Q: The target is a ribosomal protein L7Ae/L30e/S12e/Gadd45 domain-containing protein from a Clostridiales bacterium.

Target sequence: MNDQKVKGMIGLAVRARQAAAGSDACRILIRSGECGVLLIDSGTADNTRKKAEEMCERTGTPRRILPEGLIEAATGKSNMILGIRKGSFAEQILKESMNEE

Starting antibody Fv, with heavy (HC) and light (LC) chains each numbered sequentially: VH: DVQLQESGPSLVKPSQTLSLTCSVTGDSITNDAWSWIRKFPGNRLEYMGYVGDDGDTGYNPSLKSRISITRDTSKNQYYLDLNSVTTEDTATYYCANFGLDYWGQGTLVTVSA VL: DIVLTQSPATLSVTPGNSVSLSCRASQSIGTNLHWYQQKSHESPRLLIKYASTLASGIPSRFSGSGSGTDFTLSINSVETEDFGMYFCQQAYSMLLTFGGGTKLEIK

Predicted starting complex, target first:
């Protein structure tokens, strides 16, 4: 994963109003069927991360665990969880943040 | 308040390069991504491309071989260069932020021999 | 490219009457559709976000609806300051595109 490219893509998504920040906004976006990827800071508390992951699994929403601090660097906000609307912003973030496992 | 102002020539000859400047005041250009949009006679709007807050760019594929968008953070300005213009490039050119919340007033550029 | 088709191209209305403007997308874009107004000699102004959410400062006589491919901007009781061009715009794709516009003019 190229951290700078992922950071840049998240930044563009935020500026185009394609991002929902924080647990409540992300839950709303996921439940509406409009979430293309959920981004989770690796430093997120276990309880919060598990709830987010369970919702993603129930809805078939893709998710990515990102290096600590990357979301904050891209958004300027301290939120640990960021949802990206379906579309090419989410598709590019998924592509650039793919984990090789 | 963020304000944008286009500047540059109002008349360009065919085959030349159209060069425009957007001056941004009220915020640093490193805090957003910045766009160029044009409106043709007949009121059609075309998104031309952007330069990101980290300097990356993305261009409309229809313009990709001819367009360059750059910025100068020390002057708080970003630029449009459109190569090899024809009369079909006659339009009002707007600068705007990436979210299209803030627009310049627009500048008419006529391409004519 | 996502093509946005607006209809009608021109809509003539007597002030006080209500109108609806159509925008159709060439593929499903969810609710990722915005509406702009542009009056003569002015820059575009954001009216509606995400198909139905009024932008800040926009009068409640404006409303939007739709999802997927079919979208509508409605103006209830048109006022004289409402005449001008209306554009839909999508941000589903990073290649942002606009509709061809609808001119709202006095009948």
């Amino acid at each position: 994963m190229n951290d700078q490219k992922v950071k840049g893509m998240i930044g563009l998504a935020v500026r185009a109003r394609q991002a929902a920040a924080g647990s409540d906004a992300c839950r709303i976006l996921i439940r509406s069927g409009e979430c293309g990827v959920l981004l989770i800071d690796s430093g997120t508390a276990d309880n919060t991360r598990k709830k987010a992951e369970e919702m993603c699994e129930r809805t078939g929403t893709p998710r990515r665990i990102l290096p600590e601090g990357l979301i904050e660097a891209a958004t300027g906000k301290s939120n640990m969880i960021l949802g990206i609307r379906k579309g090419s912003f989410a598709e590019q973030i998924l592509k650039e943040s793919m984990n090789e496992e | 308040d963020v304000q944008l102002q286009e500047s540059g020539p109002s008349l360009v000859k065919p085959s030349q390069t159209l060069s425009l400047t957007c001056s941004v005041t009220g915020d640093s250009i490193t805090n957003d991504a910045w766009s160029w949009i044009r409106k043709f006679p007949g009121n059609r709007l075309e998104y031309m491309g952007y330069v990101g807050d980290d300097g990356d760019t993305g261009y409309n594929p229809s313009l990709k071989s001819r367009i360059s968008i750059t910025r100068d953070t020390s002057k708080n300005q970003y630029y449009l260069d459109l190569n090899s213009v024809t009369t079909e490039d006659t339009a009002t050119y707007y600068c705007a932020n990436f979210g299209l919340d803030y627009w310049g007033q627009g500048t008419l550029v006529t391409v004519s021999a | 490219d996502i093509v946005l088709t607006q209809s009608p191209a021109t809509l003539s209305v007597t002030p006080g009457n209500s109108v609806s403007l159509s925008c159709r997308a060439s593929q499903s874009i969810g609710t990722n559709l915005h509406w702009y107004q542009q009056k003569s000699h002015e820059s575009p102004r954001l009216l509606i976000k995400y198909a139905s959410t009024l932008a800040s400062g926009i009068p409640s006589r404006f409303s939007g609806s739709g999802s997927g491919t079919d979208f509508t901007l409605s103006i209830n009781s048109v006022e004289t300051e409402d005449f001008g061009m209306y554009f839909c715009q999508q941000a589903y794709s990073m290649l942002l595109t606009f509709g061809g516009g609808t001119k709202l003019e006095i009948k």

A: All structures and binding changes here come from computer predictions, not laboratory measurements.

Q: The first trial is HC G99A. The glycine's backbone hydrogen-bonds to target Arg17. What does a methyl group do there?

A: It is predicted to weaken binding, so the starting design remains the current lead. Alanine rests against Arg17, but the hydrogen bond disappears, perhaps a poor exchange in this setting.

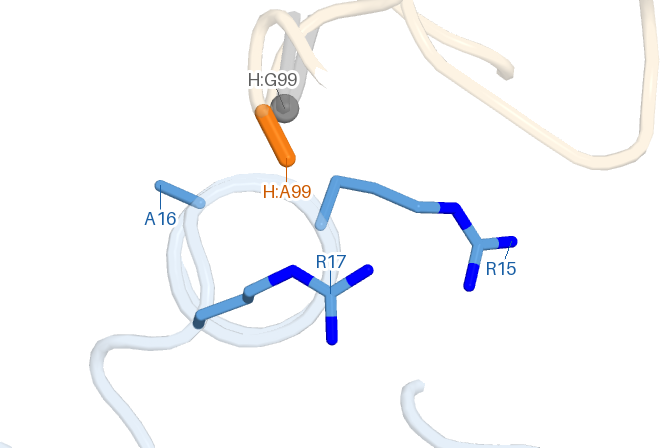
HC G99A beside target Arg15, Ala16 and Arg17, with the old side chain gray, the new one orange and target residues blue. Each close-up shows one of several predicted models, with close polar atoms joined by dashes; the discussion ignores those that don't recur across predictions.

Q: What about LC T31E with LC Y92K? Thr31 grazes target Glu34 and Arg85, while Tyr92 lies against target Lys86 and Gly87 and bonds backbone to backbone with Ser88.

A: Computed binding goes down, and both are dropped. LC Glu31 finds no lasting partner, and LC Lys92 loses the Lys86 contact. Each swap puts a charge near a like charge on the target, so either could be responsible.

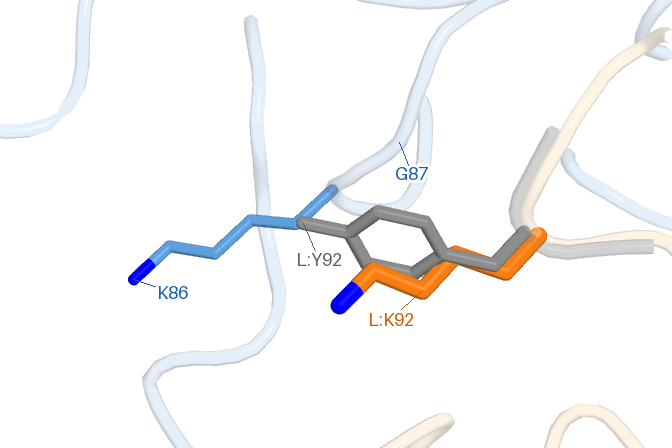
LC Y92K with target Lys86 and Gly87.

Q: Next come HC A33Q and HC D53W. Ala33 brushes target Leu12 and Arg15, and Asp53 forms a salt bridge with Arg15.

A: This variant is expected to be a much weaker binder and is discarded. Its placement on the target is too uncertain to read contacts from. Tryptophan cannot form the salt bridge, and the two larger side chains may crowd the target helix.

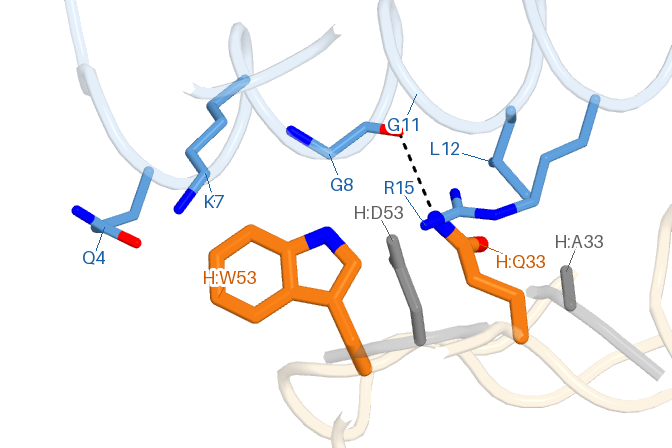
HC D53W and A33Q near target Gly8, Gly11, Leu12 and Arg15.

Q: How do HC F98I, HC D101E, LC T31S and LC A91N fare together? On the target, Phe98 sits against Leu12, Arg15, Ala16 and Phe89, and Asp101 pairs with Arg17. Thr31 skims Glu34 and Arg85, and Ala91 skims Gln18 and Phe89.

A: They are predicted to strengthen binding, and all four enter the current lead. HC Ile98 keeps all of those contacts but Phe89, and HC Glu101 both pairs with Arg17 and leans on it. LC Ser31 hydrogen-bonds to Glu34 and Arg85, and LC Asn91 to Gln18 and the Ala16 backbone.

The new bonds may outweigh the losses, which include HC Asp32's salt bridge to Arg15 and HC Gly99's bond to Arg17, but no single swap can be credited.

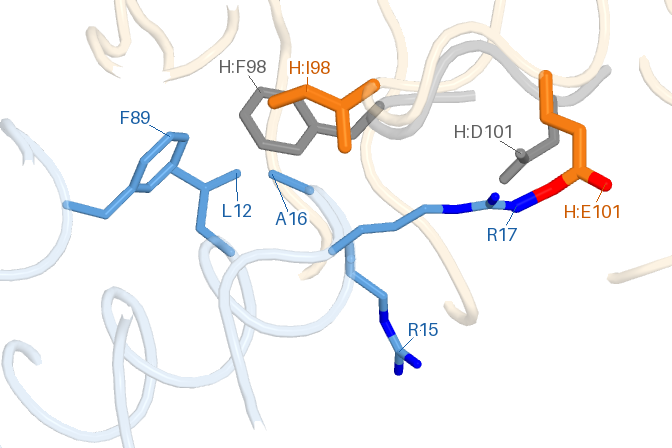
HC F98I and D101E with target Leu12, Arg15, Ala16, Arg17 and Phe89.

Q: And HC Y50W with LC G30Y? HC Tyr50 rests on target Leu12, and Gly30 hardly reaches target Glu34.

A: Computed binding goes up, and both are carried forward. HC Trp50 stays on Leu12, while LC Tyr30 lies against Glu34 and Lys86, though LC Ser31 loses its backbone bond to Glu34. Either ring could help by burying more surface.

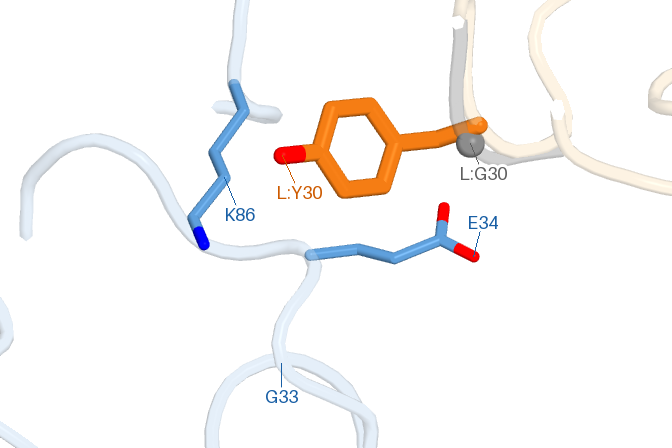
LC G30Y with target Gly33, Glu34 and Lys86.

Q: The next trial pairs HC I98L with LC Y92N. Ile98 contacts target Leu12, Arg15 and Ala16, and Tyr92 covers target Lys86 and Gly87.

A: The pair is predicted to be damaging and is left out. HC Leu98 lets go of Leu12. LC Asn92 adds a hydrogen bond to target Ser88 but gives up the ring's packing, and LC Met94 loses hold of Ser88. New bonds elsewhere apparently do not make up for this.

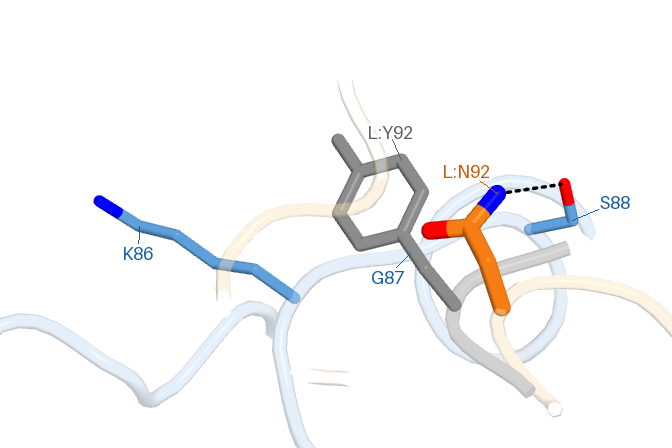
LC Y92N with target Lys86, Gly87 and Ser88.

Q: What of HC A33S, HC D54E, HC G99W and LC Y92F? Ala33 lightly contacts target Leu12 and Arg15, and Asp54 target Gln4 and Gly8. Gly99 is modelled here bonding to Arg17, and Tyr92 sits on Lys86 and Gly87.

A: Computed binding goes down sharply, so none is kept. No reliable arrangement of the complex emerges. Tryptophan in a glycine's space is a plausible cause, though it is not tested alone.

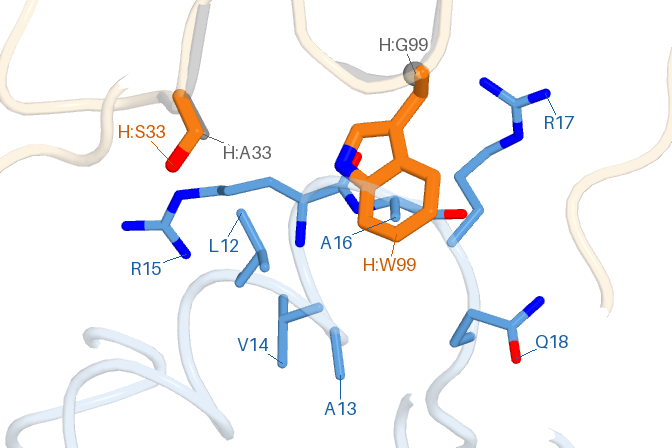
HC G99W and A33S, overlaid on the current lead's pose, near target Leu12 through Gln18.

Q: Now take LC N91A and LC M94F. Asn91 hydrogen-bonds to target Ala16 and Gln18. Met94 nestles against target Met9, Ser88, Phe89 and Gln92, with a backbone bond to Ser88.

A: A weaker binder is expected, and the current lead stands. LC Phe94 keeps the methionine's contacts, whereas LC Ala91 only brushes Gln18. The lost hydrogen bonds are the likelier explanation, although a poorer fit of the rigid ring remains possible.

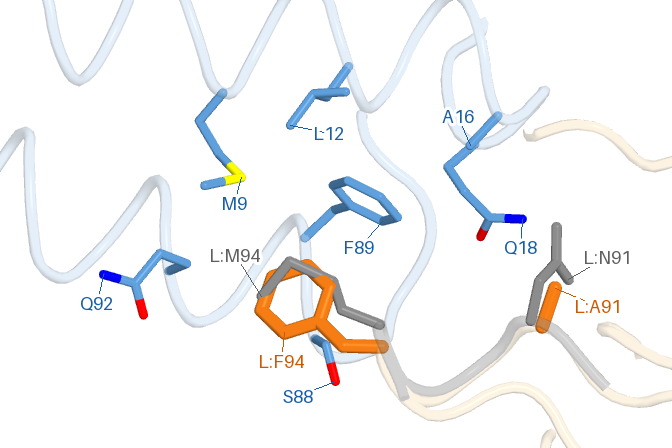
LC M94F and N91A with target Met9, Ala16, Gln18, Ser88, Phe89 and Gln92.

Q: What happens with HC I98H alone, where isoleucine meets target Leu12, Arg15 and Ala16?

A: It is predicted to weaken binding greatly, and isoleucine stays. Histidine touches the same residues, and HC Asp32 and HC Gly99 even gain bonds to Arg15, so the contacts do not explain the drop. Burying a polar ring against leucine and alanine may be costly.

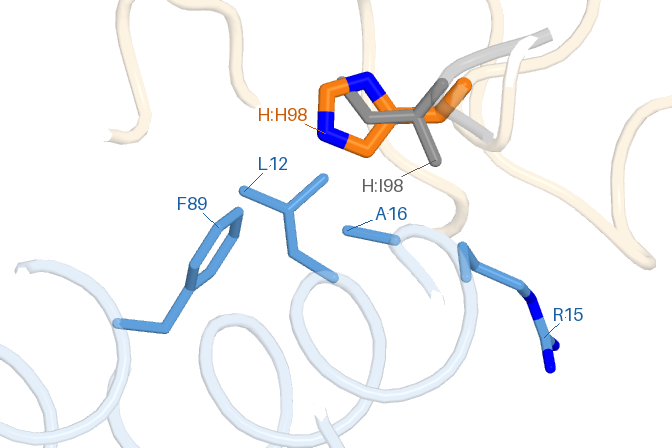
HC I98H with target Leu12, Arg15, Ala16 and Phe89.

Q: And LC Y92E alone, replacing the ring that lies on target Lys86 and Gly87?

A: This swap is predicted to be highly damaging and is dropped. Despite its opposite charge, glutamate forms no salt bridge with Lys86 and loses that contact, though it gains a bond to the target Ser88 backbone. LC Tyr30 slips off target Glu34, and LC Met94 off Ser88. The tyrosine probably both covers the target loop and steadies its neighbors.

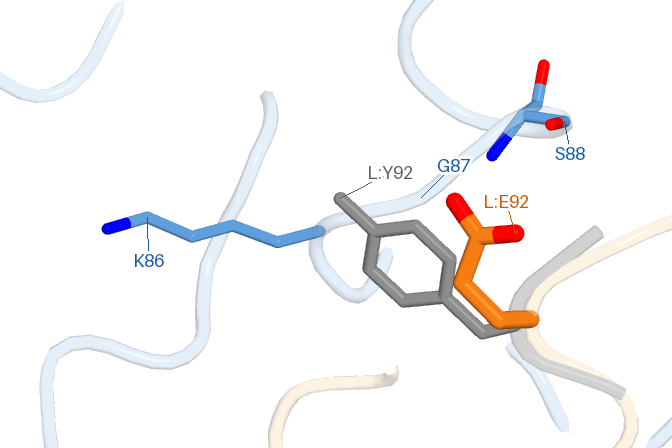
LC Y92E with target Lys86, Gly87 and Ser88.

Q: HC G99A comes up again, now on the current lead. The glycine's modelled contact is a backbone bond to target Arg17.

A: Here it is predicted to be advantageous, and it joins the current lead. Alanine only grazes target Arg15 and Arg17, so contacts offer little explanation. With HC Ile98 and HC Glu101 now nearby, it may steady a loop shape that suits the target. A swap's effect can depend on the design around it.

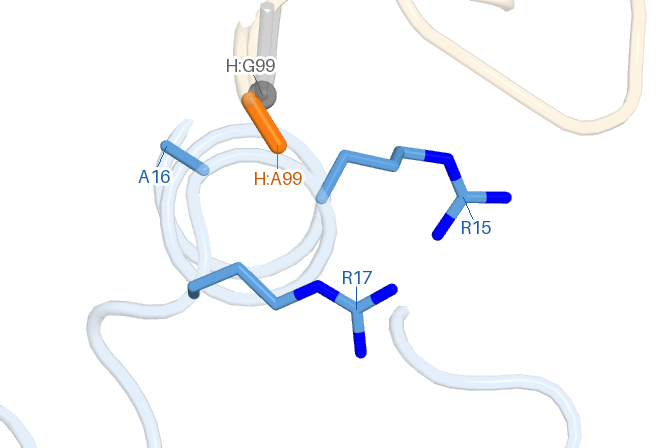
HC G99A with target Arg15, Ala16 and Arg17.

Q: How about LC Y30H with LC Y92W? Tyr30 rests on target Glu34 and Lys86, and Tyr92 on target Lys86 and Gly87.

A: Computed binding goes down, so both tyrosines remain. LC Trp92 preserves the packing, but LC His30 makes only glancing contact. LC Asn32 and LC Asn91 also lose hydrogen bonds to target Gln18, and the latter its bond to Ala16. The altered rings may shift the light-chain loops.

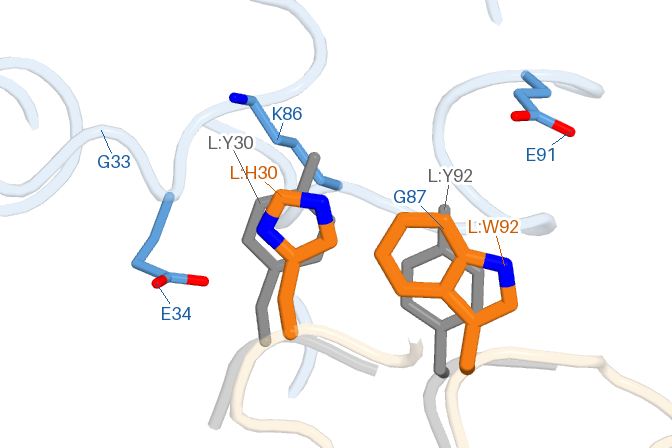
LC Y92W and Y30H with target Glu34, Lys86 and Gly87.

Q: Another trial combines HC I98L, HC E101D, LC S31N and LC Y92F. On the target, Ile98 touches Leu12, Arg15 and Ala16, Glu101 pairs with Arg17, Ser31 bonds to Glu34, and Tyr92 covers Lys86 and Gly87.

A: The set is predicted to weaken binding and is not adopted. Most contacts survive, but LC Asn31 bonds to target Arg85 instead of Glu34, which LC Tyr30 also leaves. Losing Glu34 may matter, though the four effects cannot be separated.

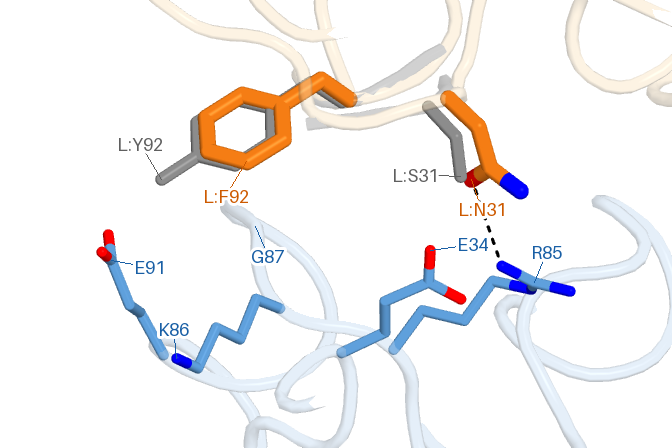
LC Y92F and S31N with target Glu34, Arg85, Lys86 and Gly87.

Q: What about HC D32R, HC D56S, LC Y30N and LC Y92M? Asp32 skims target Arg15, and Asp56 has no consistent partner. The two tyrosines flank target Lys86, with Tyr30 also on Glu34 and Tyr92 on Gly87.

A: The result is expected to be a weaker binder, leaving the current lead unchanged. HC Ser56 still finds no partner, and LC Met92 retains the tyrosine's contacts. LC Asn30 loses Lys86, and HC Arg32 brings positive charge near Arg15. Either might contribute.

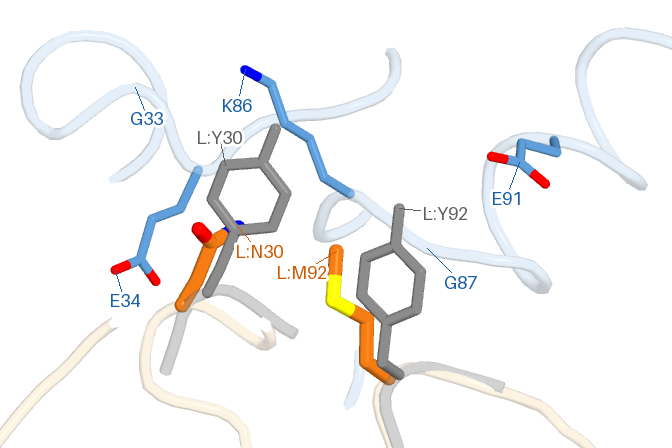
LC Y92M and Y30N with target Glu34, Lys86 and Gly87.

Q: And HC D53E, lengthening the acid that pairs with target Arg15?

A: It is predicted to be tolerated, with binding about unchanged, so aspartate stays. Glutamate keeps the salt bridge and adds packing against Arg15, suggesting that either length can deliver the charge.

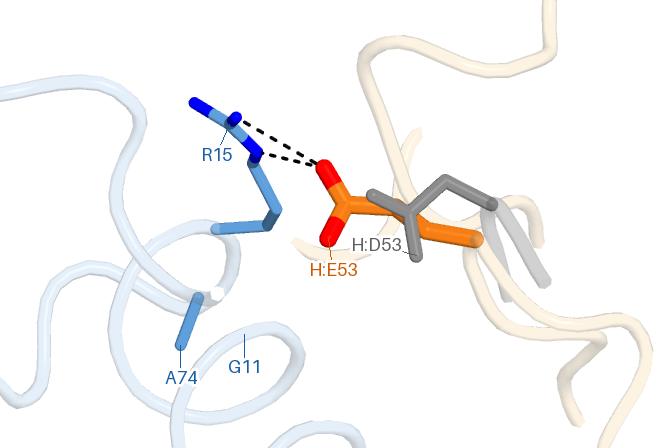
HC D53E with target Gly11, Arg15 and Ala74.

Q: Which design comes out best overall?

A: The one carrying HC Y50W, F98I, G99A and D101E with LC G30Y, T31S and A91N. It is expected to be a much stronger binder than the start, and its interface is confidently modelled.

Final sequences: VH: DVQLQESGPSLVKPSQTLSLTCSVTGDSITNDAWSWIRKFPGNRLEYMGWVGDDGDTGYNPSLKSRISITRDTSKNQYYLDLNSVTTEDTATYYCANIALEYWGQGTLVTVSA VL: DIVLTQSPATLSVTPGNSVSLSCRASQSIYSNLHWYQQKSHESPRLLIKYASTLASGIPSRFSGSGSGTDFTLSINSVETEDFGMYFCQQNYSMLLTFGGGTKLEIK

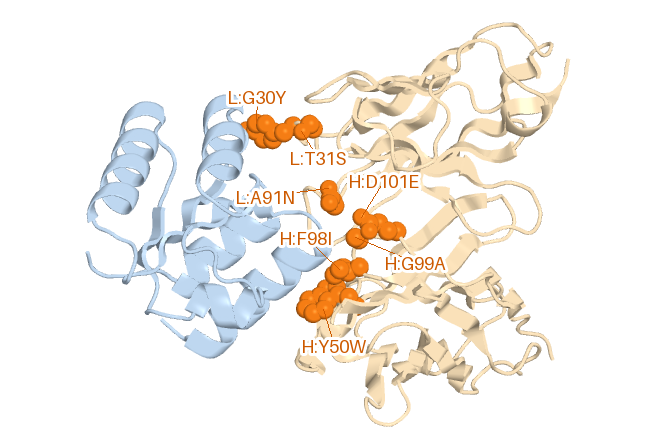
The final complex, with the target pale blue, the binder pale orange and side chains that differ from the start as orange spheres.

Q: What does this target want from a binder?

A: The predictions favor nonpolar side chains on its helices, with HC Trp50 and HC Ile98 on target Leu12, and LC Met94 on target Met9 and Phe89. They favor acids at HC 53 and HC 101, facing target Arg15 and Arg17.

For the target's loops, they favor hydrogen bonds from LC Ser31 to Glu34 and from LC Asn32, LC Tyr50 and LC Asn91 to Gln18, plus tyrosines at LC 30 and LC 92 around Lys86. HC 99 seems best kept small, with glycine or alanine preferred according to context.

The clearest things to avoid are histidine at HC 98 and glutamate at LC 92, each predicted to be very damaging alone. Every variant replacing LC Tyr92 has lower computed binding, as do those with tryptophan at HC 53 or HC 99, though most of these carry other swaps too.